Nanobody variants against phosphopantothenoylcysteine synthetase/decarboxylase

The target is phosphopantothenoylcysteine synthetase/decarboxylase from Actinomycetes: MNTRALGLIGSAAGGLERIRSSLVEPAIARGWRVAVTLTPTAGTWLEASGERARIEQVTGLPCRVAPRLPSESSPHPPIDCYLVCPASANTVAKMALGLADNQALTTVCEAIGSRAVPVVVFPRINAAHARQPAWDSHIAALRGAGVYLLMGEDYWPLHEPRSAPGKDLPWGKILDAVDRISPVHGSSSTD

The starting nanobody, numbered sequentially along its chain, is: QVQLVESGGGLVQAGGSLRLSCAASGFTISTASMNWFRRAPGKEREFVAAIRSSSDKTFYTDSVQGRFTISRDHAKNTVSLQMNSLRPEDTAVYYCAALEQGGPKVYDYWGQGTRVTVSA

The two are predicted to dock like this:
Amino acid sequence: MNTRALGLIGSAAGGLERIRSSLVEPAIARGWRVAVTLTPTAGTWLEASGERARIEQVTGLPCRVAPRLPSESSPHPPIDCYLVCPASANTVAKMALGLADNQALTTVCEAIGSRAVPVVVFPRINAAHARQPAWDSHIAALRGAGVYLLMGEDYWPLHEPRSAPGKDLPWGKILDAVDRISPVHGSSSTD
Amino acid sequence: QVQLVESGGGLVQAGGSLRLSCAASGFTISTASMNWFRRAPGKEREFVAAIRSSSDKTFYTDSVQGRFTISRDHAKNTVSLQMNSLRPEDTAVYYCAALEQGGPKVYDYWGQGTRVTVSA
């Protein structure tokens, strides 16, 4: 109850391969308890690299991919803040449309609708994704629903496909924003 | 023209109280997560208190819990920090900050800061 839990949702986009070392471990070091859920494709990628198992080792919690059986309780603690990072163009679109066709999206879509805790999203996309005609309406829908969208030149400058430099994601800045929205080292007035 | 303007800083004896105020213009505080930070001489800026945009949930760093109270007044569009039982280690420049959602991205606004000095 007193340890604040970060619900980390990973989808299949650049930077996913580093989320354990660059996002999960630093969040734990800041005092978060971290519960990770992956989209199916992200789960496949991190299973193949062995990172899914390493995530479970450092969090002490199951790294979820598949939906649980109806008779099972959630293996994750109650979540105080959700972070979708990296968010692929596909995941952003599905969130905006309310398409909850996997465990990660079921969790996030419910959180967006309930507004009980903040939902923070870091889209990892290229300039062509941003020109797709539905993109602006999806962003507007998420913003109108109260989702915090970490995007723009201050977070991730857009590059044409296959022309992005080998620059790392702004992991520290992403976690700083999460801490601004839902401070991990405080106690709420409802303690 | 977004502005955050802090006031209420000053010199106070240990054990005393101060009330800081942060007046916001150019946006409604109800759509922002409002924070107080402080920077002591020679140290990095650190979190002090927050009030969440979607509720009145409040958060405090451990060293101020029970002594400081953050609150907001929607009618005046202000956020306040009541600081009681002040200690010399509370000496710092205190900053009001807002993480506000507008347009296509999150906006990060900071005030200029107000100095608090707590003498032994």

All structures and outcomes here are computed predictions, plausible but untested by experiment.

The first variant, F59D in the binder's CDR2, is expected to be a much weaker binder than the starting design. F59 lies against target R4 and P183, whereas the aspartate variant cannot be placed reliably on the target. A ring suits the nonpolar surfaces of proline and the arginine stem, and a short acid probably cannot replace it, even beside a positive charge. The start remains the working design.

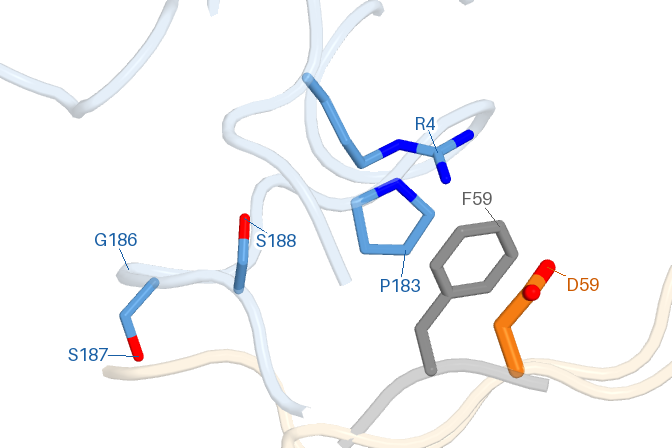
F59D near target R4, P183 and G186 to S188, with the old side chain gray, the new one orange and target residues blue. Each close-up shows one of several predicted models, with close polar atoms joined by dashes; the text follows the consensus of the predictions, so the two can differ.

A97S, in CDR3, is also expected to bind much more weakly. The alanine only grazes target R180, and with serine the binding arrangement becomes uncertain. So light a contact does not explain so large a loss.

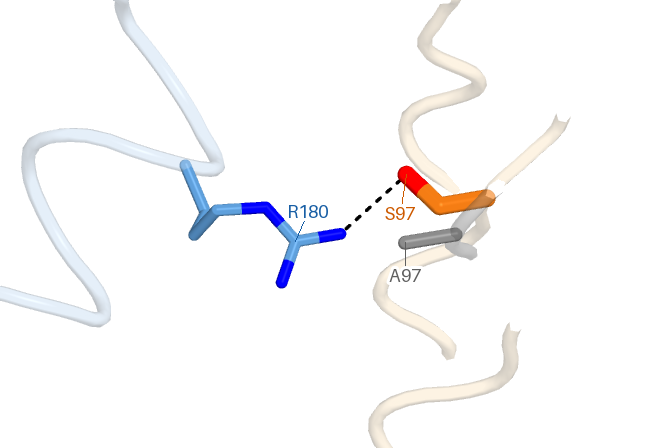
A97S beside target R180.

With L99F, in CDR3, the prediction is a much weaker binder. Leucine rests against target R180 and I181, but the phenylalanine variant has no dependable modelled complex. Both side chains are hydrophobic, so the likely problem is shape: a broad, rigid ring may not fit where leucine does.

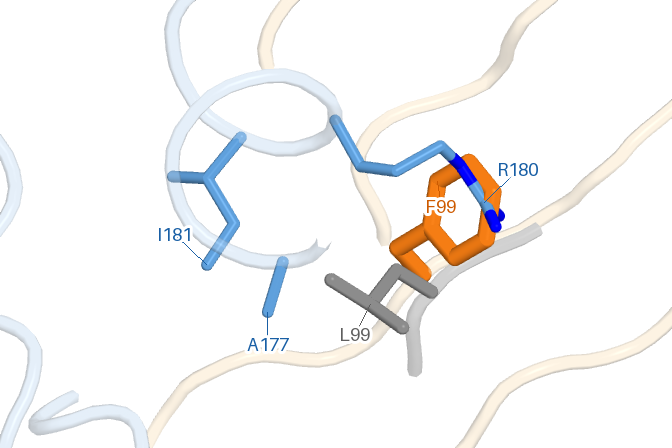
L99F laid onto the earlier design's pose, with target A177, R180 and I181.

F59Y is expected to bind about as well as the working design and is not kept. Tyrosine preserves the contact with target P183 and exchanges target R4 for S188, while binder K105 loses its salt bridge to target D154. Compared with aspartate at this position, the result suggests that the ring matters and an added hydroxyl brings no net benefit.

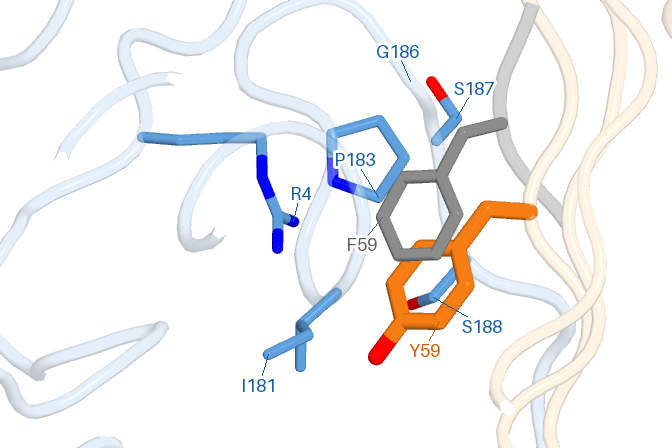
F59Y among target R4, I181, P183 and G186 to S188.

A much weaker binder is expected from R52F, in CDR2. The arginine sits close to the like charge of target R4, but it also leans on target P118 and hydrogen bonds to target S182. Phenylalanine removes the charge, yet leaves the binder without a convincing placement. Arginine's reach and hydrogen bonding may be worth more than any repulsion costs.

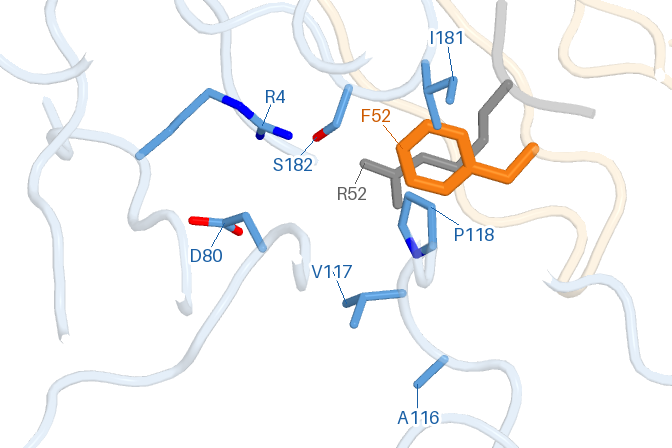
R52F with target R4, D80, P118, I181 and S182.

K105Y, in CDR3, is expected to be a stronger binder and becomes the working design. Lysine's salt bridge to target D154 gives way to tyrosine lying against target M151 and G152. Elsewhere, binder R52 and Q101 gain hydrogen bonds to the target backbone at I181 and L149, respectively. Methionine and glycine offer a surface that a flat ring can cover, plausibly a better bargain than a charge pair competing with water.

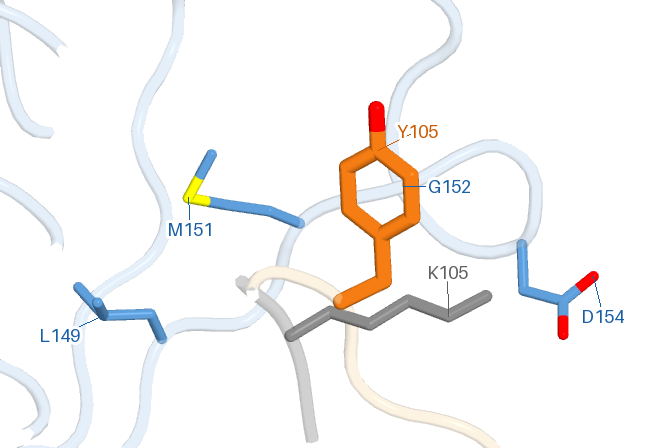
K105Y with target L149, M151, G152 and D154.

Y105M is expected to be a weaker binder than this new working design. Methionine reaches the same target residues, M151 and G152, so the contact partners alone do not explain the loss. A flexible chain may cover them less effectively than a rigid ring.

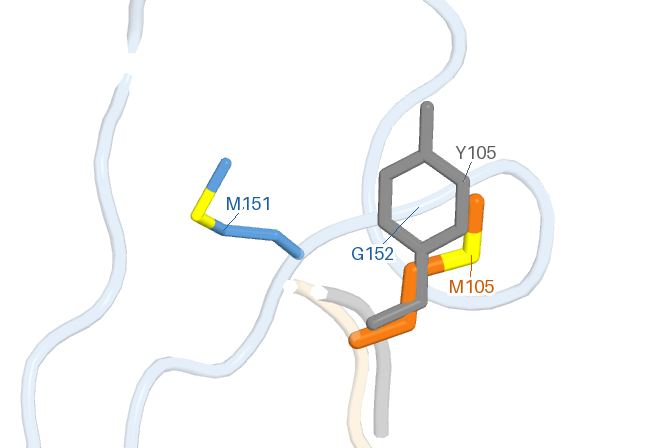
Y105M beside target M151 and G152.

For R52K, the expectation is a much weaker binder. In the working design, arginine touches target P118 and hydrogen bonds to the backbone of target I181; with lysine, the complex is too uncertain to read. Positive charge alone appears insufficient. Since phenylalanine also fares badly, the useful feature is probably arginine's flat guanidinium group, which donates hydrogen bonds from the end of a long arm.

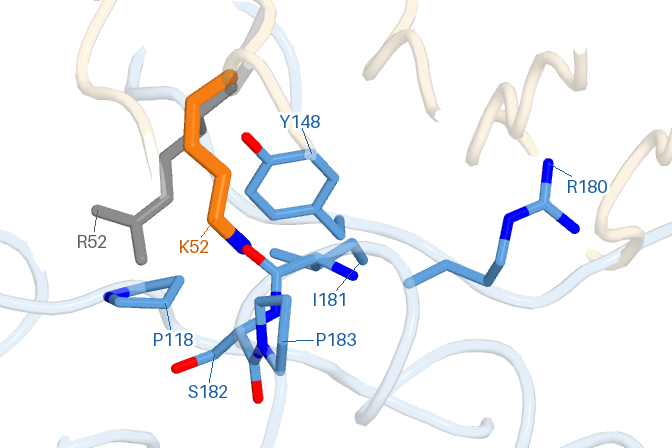
R52K laid onto the earlier design's pose, with target P118, Y148 and R180 to P183.

P104G, in CDR3, gives what is predicted to be a weaker binder. Proline only brushes target R143, L149 and M151, and glycine does much the same while also skimming target I139. However, neighboring binder G103 loses its backbone hydrogen bond to target R143. Proline restricts the backbone and glycine frees it, so P104 may serve mainly to hold the loop in shape.

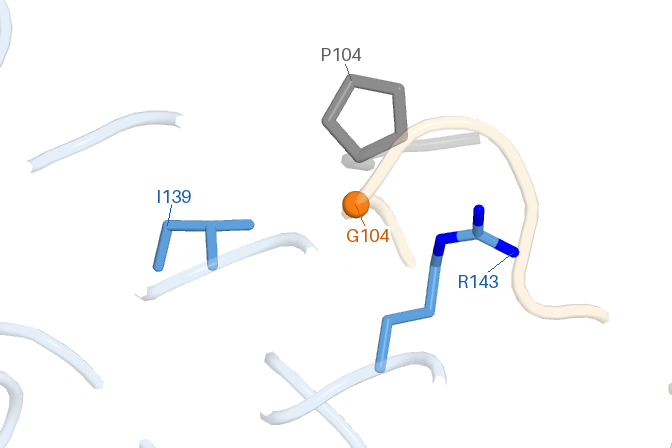
P104G near target I139 and R143.

The A97E variant is expected to be a far weaker binder. Alanine's faint contact with target R180 might suggest room for a salt bridge, but glutamate yields no trustworthy binding arrangement. Together with serine, it hints that this site at the base of CDR3 needs a small, nonpolar side chain.

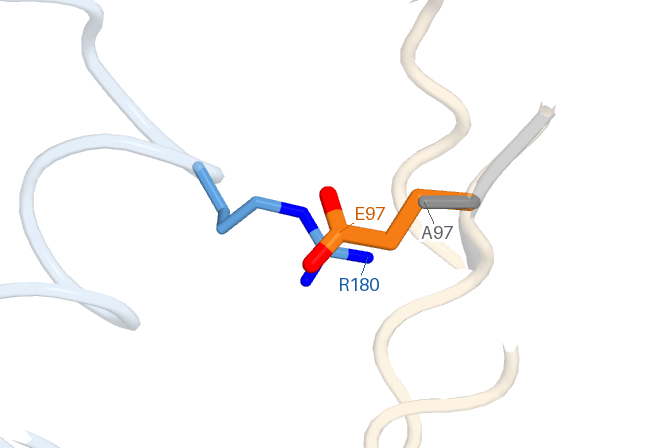
A97E laid onto the earlier design's pose, with target R180.

Y105S makes for a much weaker predicted binder. Serine hydrogen bonds to the backbone of target M151 but gives up tyrosine's packing against target M151 and G152. The new bond apparently cannot repay the loss of covered surface.

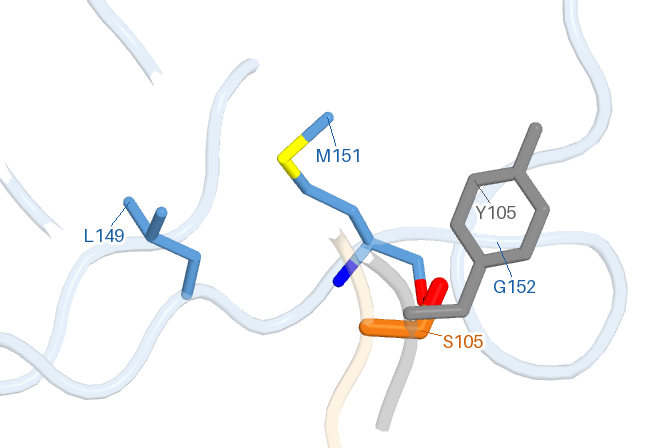
Y105S with target L149, M151 and G152.

Y105F leaves expected binding essentially unchanged, and tyrosine stays. Phenylalanine covers target M151 and G152 as tyrosine does. Because the two differ only by a hydroxyl, this comparison points to the aromatic ring as the useful part.

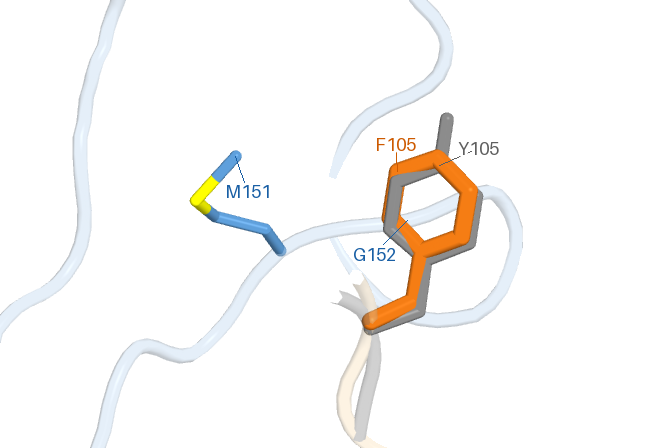
Y105F beside target M151 and G152.

T58D, in CDR2, is expected to be a stronger binder and joins K105Y in the working design. Threonine hydrogen bonds to target S189 through both backbone and side chain. Aspartate still bonds to S189, while its backbone now engages target S188. A carboxylate is a good acceptor and may suit this serine-rich stretch near the end of the target chain.

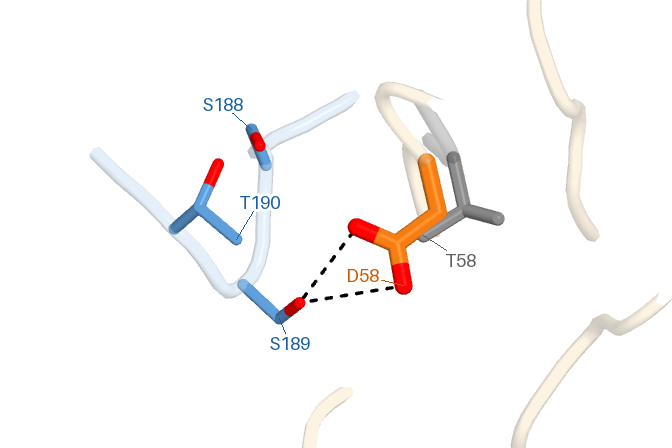
T58D with target S188, S189 and T190.

With G103P, in CDR3, the design is expected to be a much stronger binder, and the edit is carried forward. Glycine's backbone hydrogen bond to target R143 is replaced by the proline ring resting against that residue. Contacts also appear farther away: binder S33 meets target I181, and binder R52 and D62 hydrogen bond to target S182 and S187, respectively. Consecutive prolines at binder positions 103 and 104 probably stiffen the loop, which may help the whole interface settle.

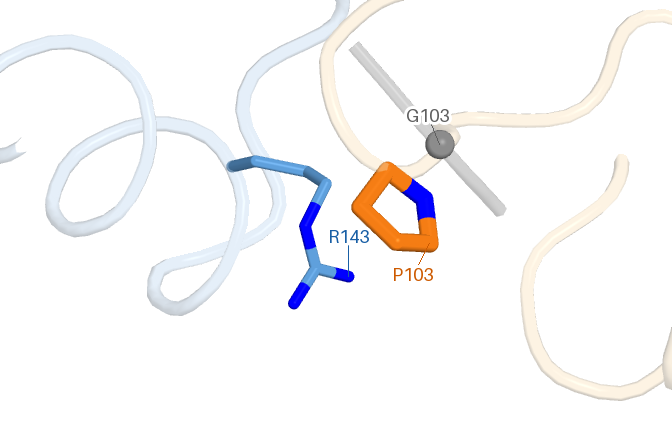
G103P beside target R143.

S33V, in CDR1, is expected to be a much weaker binder than the updated working design. Serine hydrogen bonds to target Y148 and touches target I181; valine touches both but cannot make the bond. Binder F59 also loses contact with target R4. New contacts from binder N35 to target R180 and binder Y60 to target S189 do not compensate, suggesting that the small hydroxyl side chain matters even beside hydrophobic neighbors.

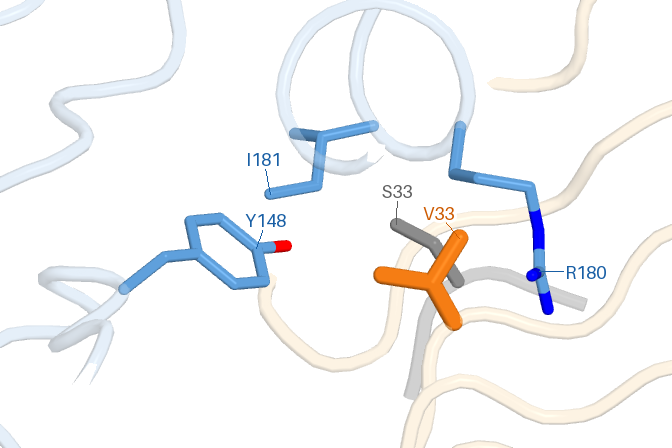
S33V with target Y148, R180 and I181.

N35D, also in CDR1, is predicted to weaken binding greatly. Asparagine hydrogen bonds to the backbone of target R180, whereas aspartate lies against that arginine and forms a salt bridge. Meanwhile, binder S33 loses target Y148 and I181, and binder F47 loses target P183. Aspartate lacks the amide's hydrogen bond donor, and pairing with the side chain instead may pull the binder out of register.

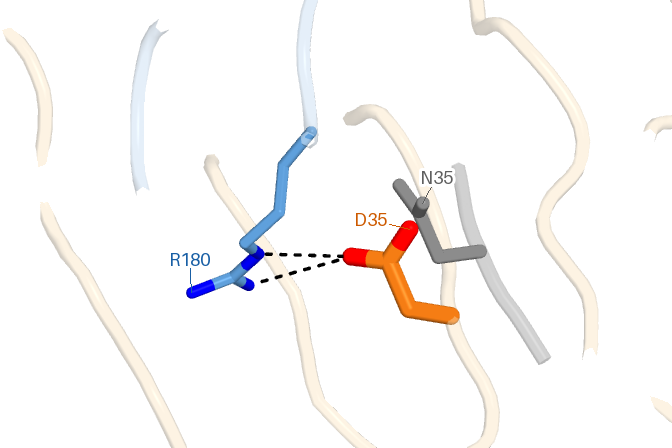
N35D beside target R180.

From Y105L, a much weaker binder is expected. In the current working design, tyrosine spans target L149, M151 and G152, while leucine reaches only M151 and G152. The loop's other contacts shift too: binder Q101 moves from target G146 to V147 and R143, and binder P103 loses target R143. Hydrophobicity alone seems inadequate at position 105, where only the aromatic replacement matches tyrosine.

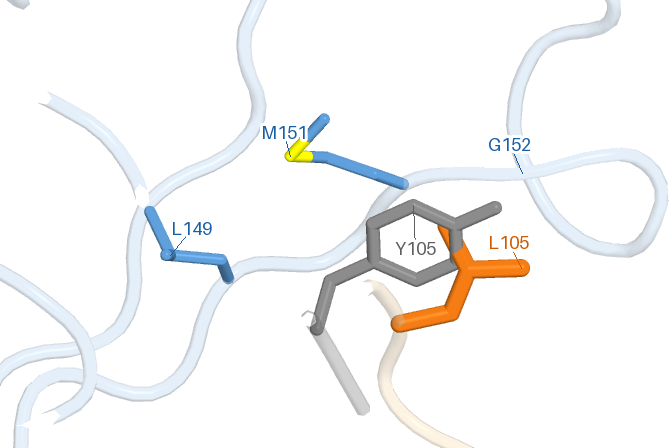
Y105L with target L149, M151 and G152.

Q101Y, in CDR3, is expected to be a much weaker binder. Glutamine lies against target G146 and Y148 and hydrogen bonds to the G146 backbone. Tyrosine instead contacts target Y148 and I181, with a backbone hydrogen bond to target R143. Despite some gains elsewhere, binder S33 loses target Y148 and I181, and binder Y105 loses target L149. The larger ring probably intrudes on the surface that S33 uses.

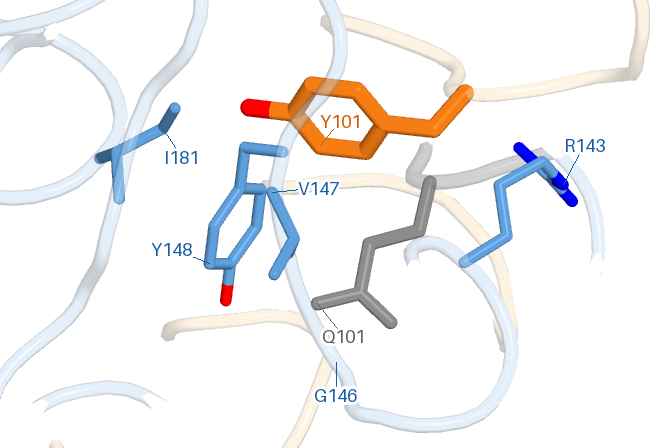
Q101Y among target R143, G146, V147, Y148 and I181.

The best design overall is T58D+G103P+K105Y, which is expected to be a much stronger binder than the start and has a confidently modelled interface. Its sequence is: QVQLVESGGGLVQAGGSLRLSCAASGFTISTASMNWFRRAPGKEREFVAAIRSSSDKDFYTDSVQGRFTISRDHAKNTVSLQMNSLRPEDTAVYYCAALEQGPPYVYDYWGQGTRVTVSA

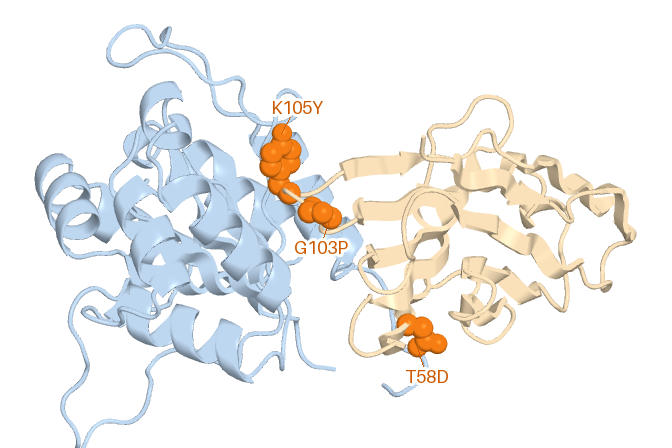
The whole final complex, with the target pale blue, the binder pale orange and the side chains that differ from the start as orange spheres.

The predictions favor a firm CDR3 loop against the target segment from R143 to Y155. Binder position 103 does well as proline against target R143, supported by proline at 104. Binder position 105 favors an aromatic ring, tyrosine or phenylalanine, over target M151 and G152. Binder Q101 supplies a slim amide for the backbone of target G146, and binder V106, which is never varied, pairs its backbone with that of target L149.

Around target Y148, R180 and I181, the predictions favor modest size and well-placed hydrogen bonds: in the binder, a hydroxyl at 33, a neutral amide at 35, alanine at 97 and leucine at 99. Target R180 already has a charge partner in binder D108, with binder F37 and W110 alongside. Toward the end of the target chain, the preferred binder residues are arginine at 52 for target I181 and S182, an aromatic ring at 59 for target P183, and aspartate at 58 for target S188 and S189.

The predictions disfavor loosening CDR3 with glycine, placing bulky rings at binder positions 99 or 101, removing the rings at 59 or 105, and treating lysine as a substitute for arginine at 52. They also disfavor adding an acid at 35, 59 or 97 merely because a target arginine is near. On this surface, shape and hydrogen bond geometry appear to count for more than an extra pair of opposite charges.